Student: The target is a DUF1036 domain-containing protein from Alphaproteobacteria, or possibly one domain of it: MNAFRLSIALVVASCAFAPHPAKADFTVCNRTPDQVTVASAWVSPSGGFTSEGWWKLRACGGCERVVLRSETSDPHNYFFYAHGDGREWRGHSAFCTTPGAFKIGDAKRCIFGRRGQMKNFVHVTSRSGNHTHSLTGRSSSGRVCID

The starting design is a helical minibinder of 88 residues: MEALKVYEQFYKRHKRSNPDVTPMDALYDYVLYVVTSYPREELKEITRVLLEKLKDRPGFKEVLREIVEDYKDVPEMKDVVEVLEEYL

Structure prediction before any mutation:
């Protein structure tokens, strides 16, 4: 008796859930000798902008994924604002922030009274949707990272 | 609930980056996300779900008072403030 075994080619649905661009996150790394504080912004699935912060990045190598691919509908356009040790990384794209840890879903508006502050974010483009942006420079005292 | 999961992700990510972040610090600032990210008709229910989860934590009423004091005169915050006041 030859049992005719139909191979159940049940393609495991988990293959379809592999994050196809696991590399689509926006990461900021601090390559300066001082702690840096970062906020990010991105295009929400709803079509507006979300801003989020603040992440503290340790001196000389601190990194954070400041925008997750699962949260943006436009993974080719990222924004960040950063500051540390009397230095700012500023651009031309304004988004709302607040002083503490925050996430703001309509970030082109700043409805938060005196606690809300528009910051000028740097616009960063990415071909693949994945990007690591390094903050470089020396401290106000001239120190640099030695790895 | 989706909003509670988003709050817990928010807290964990920010705590990892800044160990000084407390659940109450995260609650204060996450309320701003709720107001700016969810439909107006959902704000009260989402807020109640968050507050019920956190109501027994140290500093709960103090942070609620801070939110109310900071935002009682902001029209967009009205529904959230009303719910916060129910827990005070």
């Amino acid at each position: 008796m030859n049992a005719f075994r139909l191979s159940i080619a049940l393609v495991v649905a988990s293959c379809a859930f592999a994050p196809h661009p696991a590399k689509a996150d926006f990461t900021v790394c601090n390559r300066t000798p001082d702690q840096v504080t970062v906020a990010s912004a991105w295009v929400s699935p709803s079509g507006g902008f979300t801003s989020e912060g603040w992440w503290k990045l340790r001196a000389c190598g601190g990194c954070e994924r400041v925008v997750l691919r699962s949260e943006t509908s436009d993974p080719h356009n990222y924004f960040f604002y950063a500051h540390g040790d009397g230095r700012e990384w500023r651009g031309h794209s304004a988004f709302c922030t607040t002083p503490g840890a925050f996430k703001i879903g309509d970030a082109k508006r700043c409805i938060f009274g005196r606690r809300g502050q528009m910051k000028n974010f740097v616009h960063v483009t990415s071909r693949s949707g994945n990007h690591t942006h390094s903050l470089t420079g020396r401290s106000s005292s001239g120190r640099v990272c030695i790895d | 609930m989706e909003a509670l999961k988003v709050y817990e992700q928010f807290y964990k990510r920010h705590k990892r980056s800044n160990p000084d972040v407390t659940p109450m610090d995260a609650l204060y600032d996450y309320v701003l996300y709720v107001v700016t990210s969810y439909p107006r008709e959902e704000l009260k229910e989402i807020t109640r779900v968050l507050l019920e989860k956190l109501k027994d934590r140290p500093g709960f009423k103090e942070v609620l008072r801070e939110i109310v004091e900071d935002y009682k005169d902001v029209p967009e915050m009205k529904d959230v403030v009303e719910v916060l006041e129910e827990y005070l």

Where do they meet?

Tutor: The site spans target strands carrying E52, W55 and F102 through G105, and loops carrying T98, R109, I111, F112 and R115. All structures and outcomes here are computed predictions, with no binding measurements behind them. Each trial is compared with the best design so far, which we call the template.

Student: In the binder, V6 on helix 1 has no steady target contact, while L32 on helix 2 rests against target T98 and F112. Predict the consequence of V6D+L32Q for target engagement.

Tutor: Probably much stronger engagement, and this becomes the template. D6 has no steady contact either. Q32 keeps both neighbours and adds a hydrogen bond to T98, a plausible benefit, though this trial alone cannot separate the substitutions.

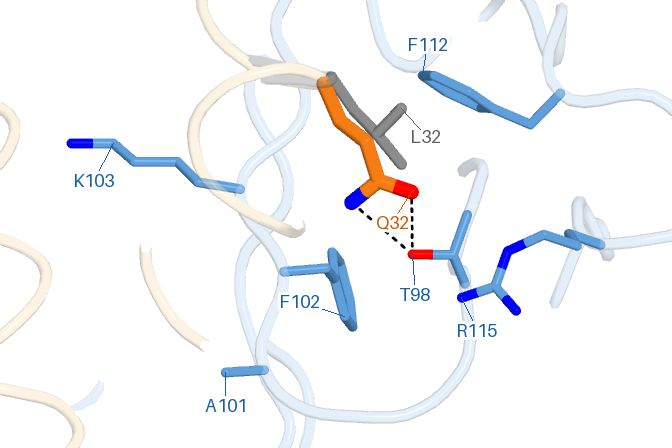
L32Q near target T98 and F112, with the old side chain gray, the new one orange and target residues blue. Each close-up shows one of several predicted models, with close polar atoms joined by dashes; a bond that most other predictions lack is treated as absent in the text.

Student: What's the likely effect of Q32L, which replaces the glutamine bonded to target T98 while keeping binder D6?

Tutor: Likely a large loss in binding, so Q32 stays. Leucine touches only F112, and the binder shifts on the target. This isolates position 32 and suggests that pairing an amide with the threonine hydroxyl matters.

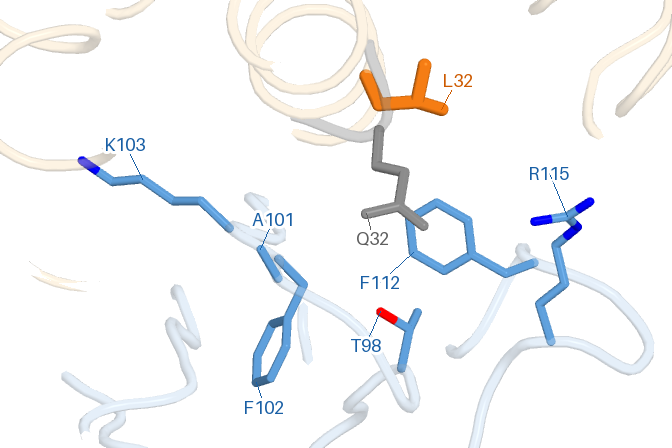
Q32L beside target T98 and F112.

Student: Binder R57 sits in a loop without lasting target contact. Categorise R57E: affinity-enhancing, affinity-reducing, or affinity-neutral.

Tutor: Predicted to be affinity-neutral, and the template stands. Glutamate finds no partner either, which probably explains why reversing the charge matters so little.

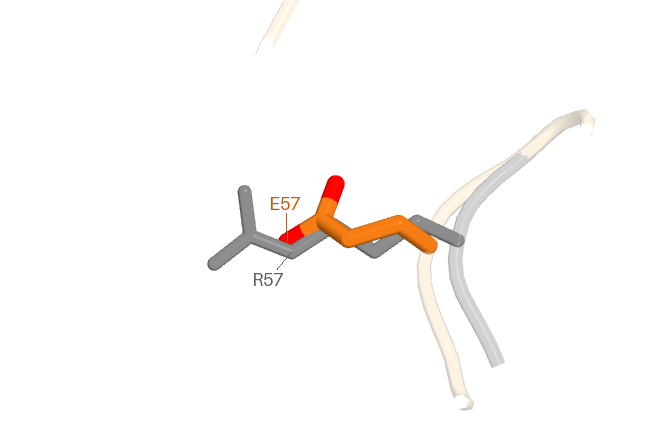
R57E, with no target residue near enough to draw.

Student: S17 on binder helix 1 touches target W55. After S17V, how well does this binder bind?

Tutor: Probably far less well than before. Valine reaches target E52, G53, W54 and W55, but binder F10 and R13 lose some of their contacts. The branched side chain may disturb how helix 1 sits.

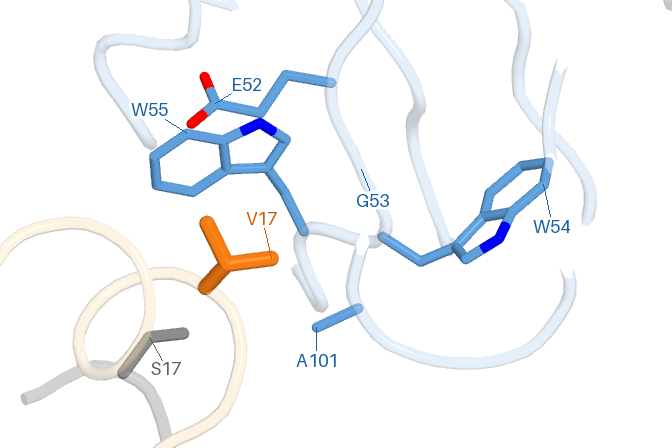
S17V near target E52, G53, W54 and W55, with the old binder laid onto the new pose.

Student: Binder Q32 contacts target T98 and F112. Does the Q32F variant retain less affinity than the template?

Tutor: Yes, it is predicted to retain far less. The ring lies against target I104, I111 and F112 but gives up T98. Extra hydrophobic contact apparently cannot replace that hydrogen bond.

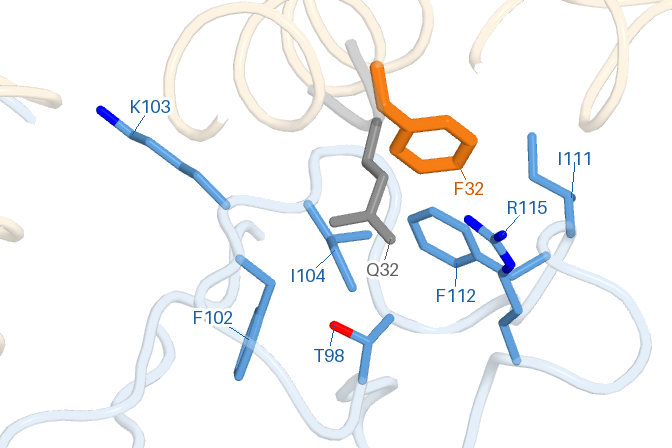
Q32F among target T98, I104, I111 and F112.

Student: V31 on binder helix 2 makes no consistent contact with the target. Tell me if V31L compromises binding.

Tutor: It is predicted to strengthen it, and L31 joins the template. Leucine also stays off the target, so the contacts don't explain the gain. Better packing within the binder is one possibility.

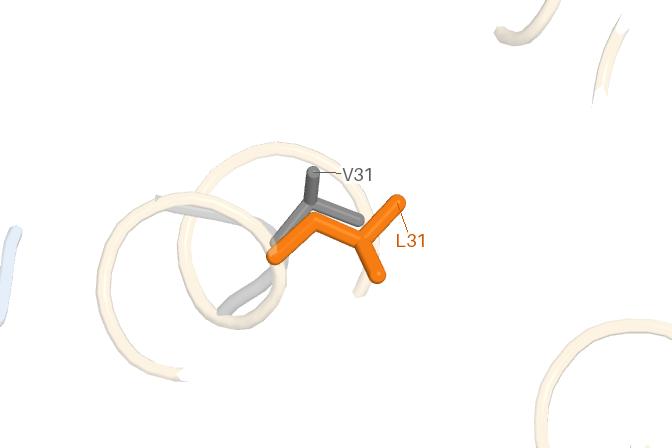
V31L, with no target residue within drawing range.

Student: With L31 in place, binder Q32 still bonds to target T98 and touches F112. Predict the consequence of Q32L now.

Tutor: Probably weaker engagement. Leucine keeps F112 but cannot make the hydrogen bond, so the preference for glutamine seems to hold in both backgrounds.

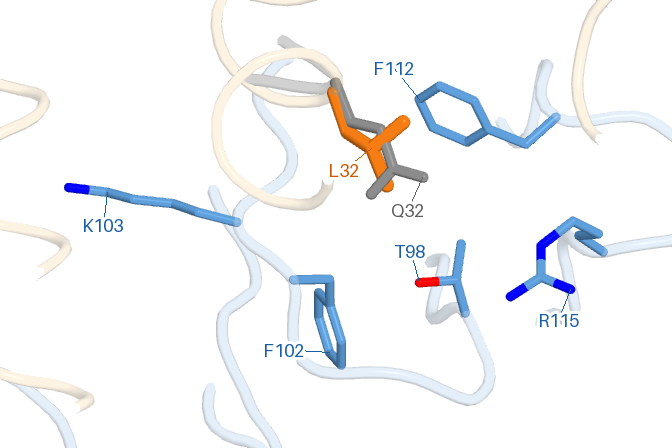
Q32L near target T98, F102 and F112.

Student: R13 on binder helix 1 forms a salt bridge with target E52, lies against W55 and L68, and hydrogen-bonds to the R65 backbone. What's the likely effect of R13Y?

Tutor: Likely a large loss in binding. Tyrosine touches E52, W55 and L68 and even keeps the backbone bond. It has no positive charge, however, which points to the missing salt bridge.

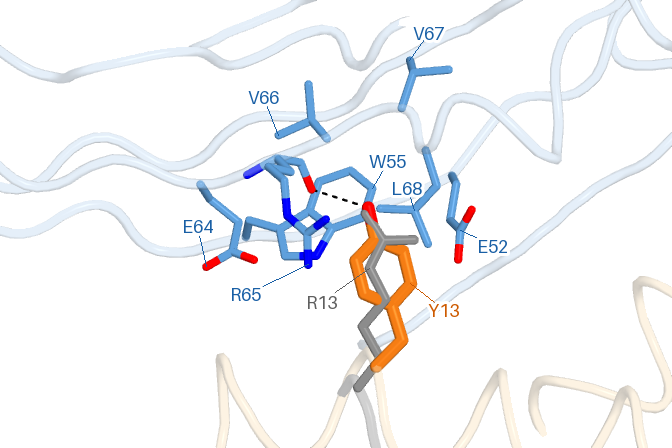
R13Y among target E52, W55, R65 and L68.

Student: Y71 on binder helix 4 rests against target F112 and R115 and hydrogen-bonds to the latter. How would you categorise Y71E?

Tutor: Strongly affinity-reducing, by prediction. Glutamate only grazes those two residues. Although its charge could suit an arginine, the broad aromatic ring seems to fit this surface better.

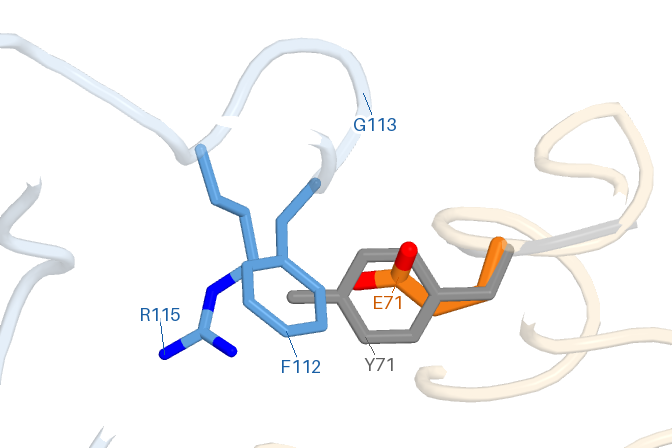
Y71E beside target F112, G113 and R115.

Student: F10 on binder helix 1 contacts target A101, F102 and K103, while V74 in a binder loop brushes target I111, F112 and G113. After F10Q+V74N, how well does it bind?

Tutor: Probably far less well than before. Q10 keeps only K103, and N74 hydrogen-bonds to the I111 backbone. Both substitutions introduce polar groups that may be costly to withdraw from water, but neither can be blamed individually.

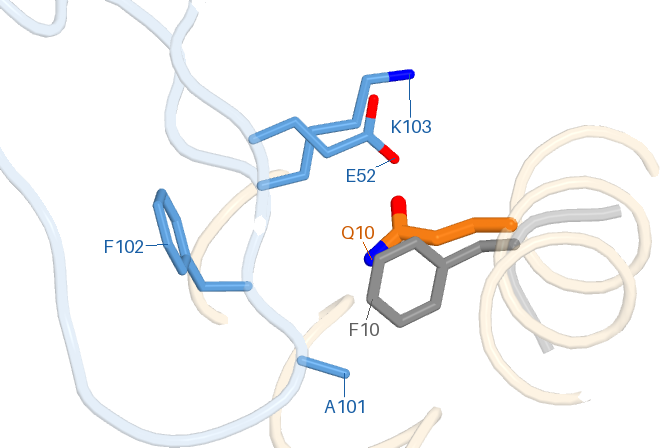
F10Q near target A101, F102 and K103.

Student: Binder R13 bridges to target E52, and V35 on binder helix 2 just reaches target I111. Does R13P+V35A retain less affinity than the template?

Tutor: Yes, far less is expected. The variant cannot be placed reliably on the target, so its contacts are unknown. Proline removes the charge and may distort helix 1, though V35A could contribute too.

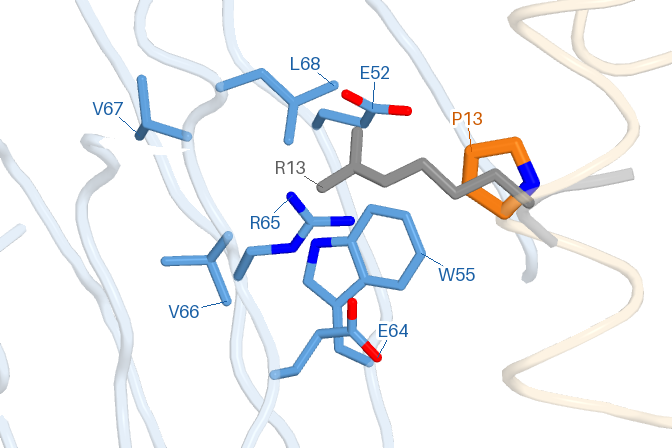
R13P near target E52, W55 and L68, with the variant laid onto the earlier design's pose.

Student: Binder F10 still lies against target A101, F102 and K103. Tell me if F10L compromises binding.

Tutor: It is expected to strengthen it, and L10 enters the template. Leucine touches only K103, while binder S17 gains a hydrogen bond to target E64, and binder D29 one to the K103 backbone. A smaller hydrophobic residue may let the helices settle differently. Q10 also kept only K103, so losing A101 and F102 is unlikely by itself to explain that earlier result.

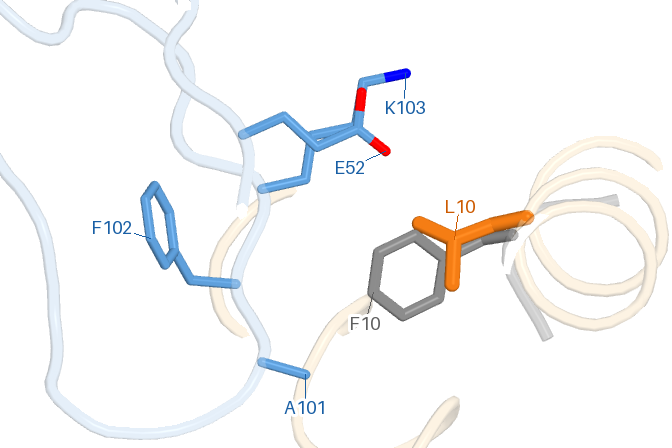
F10L beside target A101, F102 and K103.

Student: Binder S17 now contacts target W55 and E64, while its loop neighbour N18 has no steady partner. Predict the consequence of S17H+N18H.

Tutor: Probably much weaker engagement. H17 keeps both contacts and bonds to the target K56 backbone, and H18 bonds to that of W54. However, binder H14 loses its hydrogen bond to target E52. The added bulk may unsettle this region, though the two effects cannot be separated.

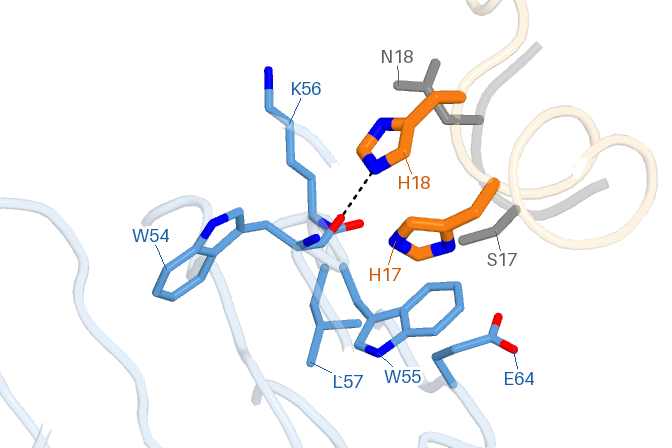
S17H+N18H near target W54, W55, K56 and E64.

Student: Y33 on binder helix 2 touches target K103 and G105, with a backbone-to-backbone hydrogen bond to K103. What's the likely effect of Y33W?

Tutor: Likely a loss in binding. Tryptophan keeps those contacts and adds target I104, but binder S17 and Q32 lose their bonds to target E64 and A101, respectively. The larger ring may nudge the binder out of its best fit.

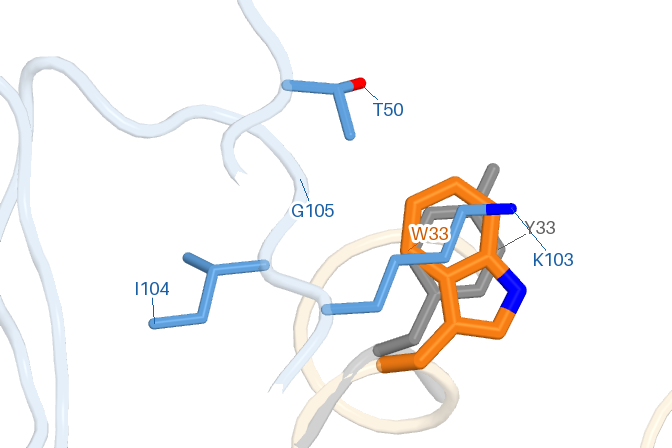
Y33W against target K103, I104 and G105.

Student: Binder R13 still engages target E52, W55, R65 and L68. Which category does R13L fall into?

Tutor: Strongly affinity-reducing, as modelled. Leucine keeps only W55. Together with the tyrosine result, this suggests that packing is insufficient without a positive charge reaching E52.

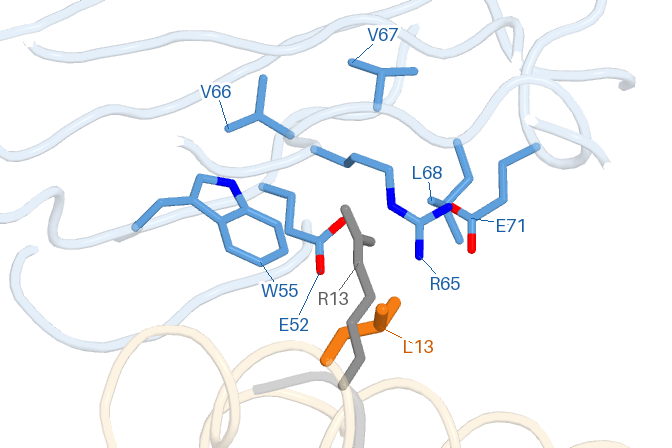
R13L near target E52, W55, R65 and L68.

Student: E76 on binder helix 5 forms a salt bridge with target R109 and touches I111. After E76L, how well does it bind?

Tutor: Probably far less well than before. Leucine keeps I111 but loses the charge pairing, a likely cause. Binder Q32 also loses its hydrogen bonds to target T98 and A101, so the damage may spread.

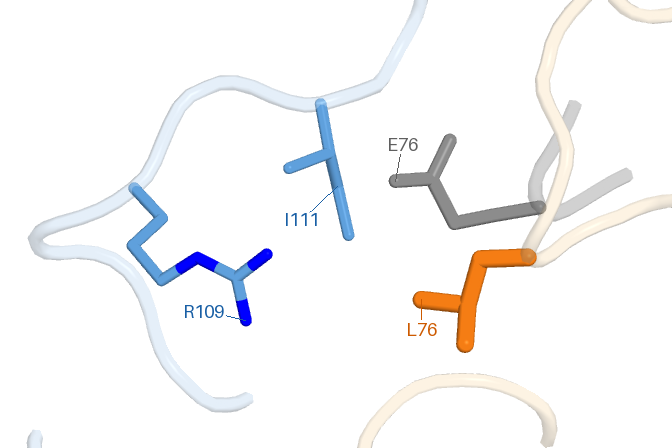
E76L beside target R109 and I111.

Student: In this template, binder Q32 bonds to target T98 and the A101 backbone and lies against F102 and F112. Does Q32V retain less affinity?

Tutor: Yes, it is predicted to retain far less. Short, nonpolar valine touches only F112. Like leucine and phenylalanine, it lacks the side-chain hydrogen bonding that this position appears to need.

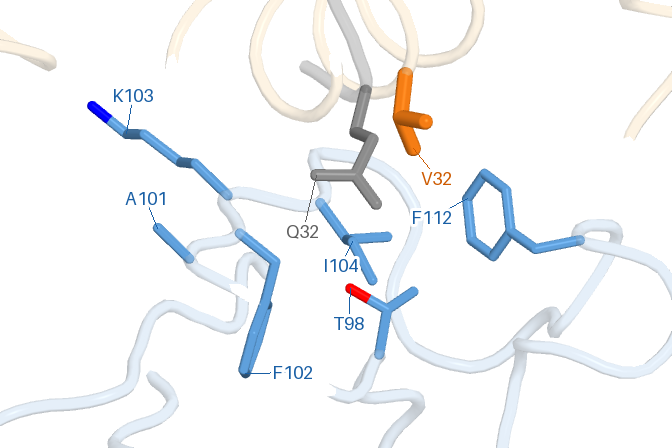
Q32V among target T98, A101, F102 and F112.

Student: On binder helix 2, Y28 hydrogen-bonds to target R115, and Y33 contacts target K103 and G105. Tell me if Y28Q+Y33F compromises binding.

Tutor: Yes, predicted binding is severely compromised. Q28 hardly reaches R115, while F33 keeps its K103 contacts but loses G105. Either tyrosine could matter, and this trial cannot say which.

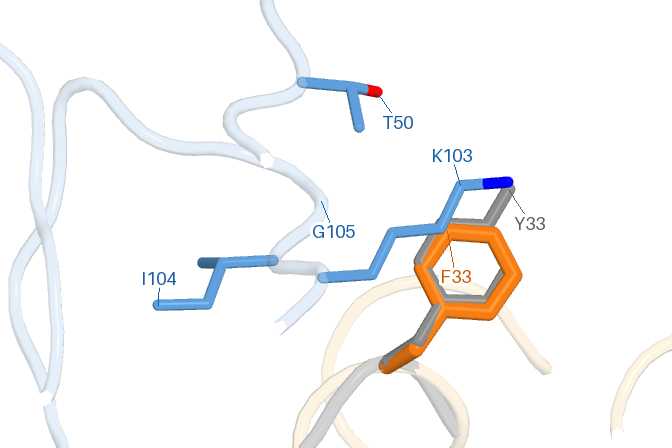
Y33F near target K103, I104 and G105.

Student: D70 on binder helix 4 sits against target R115 in a salt bridge. Predict the consequence of D70Y.

Tutor: Probably much weaker engagement. Tyrosine touches target R114 and R115 but offers this basic loop no countercharge, which probably outweighs the added contact.

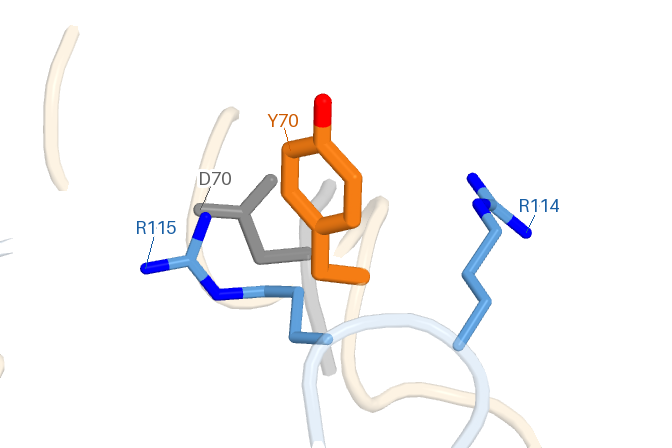
D70Y beside target R114 and R115.

Student: Which design comes out best overall?

Tutor: The template carrying V6D+F10L+V31L+L32Q. It is predicted to bind far better than the start, and its interface is modelled with confidence. Its sequence is: MEALKDYEQLYKRHKRSNPDVTPMDALYDYLQYVVTSYPREELKEITRVLLEKLKDRPGFKEVLREIVEDYKDVPEMKDVVEVLEEYL

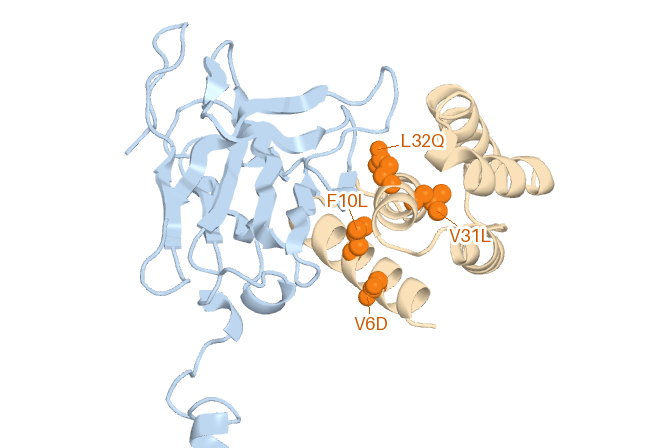
The whole final complex, with the target pale blue, the binder pale orange and side chains that differ from the start as orange spheres.

Student: What does this target want from a binder?

Tutor: The predictions favor matched charges: binder R13 facing target E52, binder D70 facing target R115, and binder E76 facing target R109. They also favor glutamine at binder position 32, hydrogen-bonding to target T98, and tyrosine at 71, lying against target F112 and R115.

Elsewhere on the binder, they prefer leucine at 10 and 31, a small polar serine at 17, and tyrosine over tryptophan at 33. Y28 looks worth keeping, although it is changed only in a pair, and D6 has no separately established benefit.

They disfavor trading salt bridges or hydrogen bonds for hydrophobic contact, adding bulk at the end of helix 1, and probably placing proline within it. A side chain that touches more of this target often fares worse when a well-placed polar interaction is lost in exchange.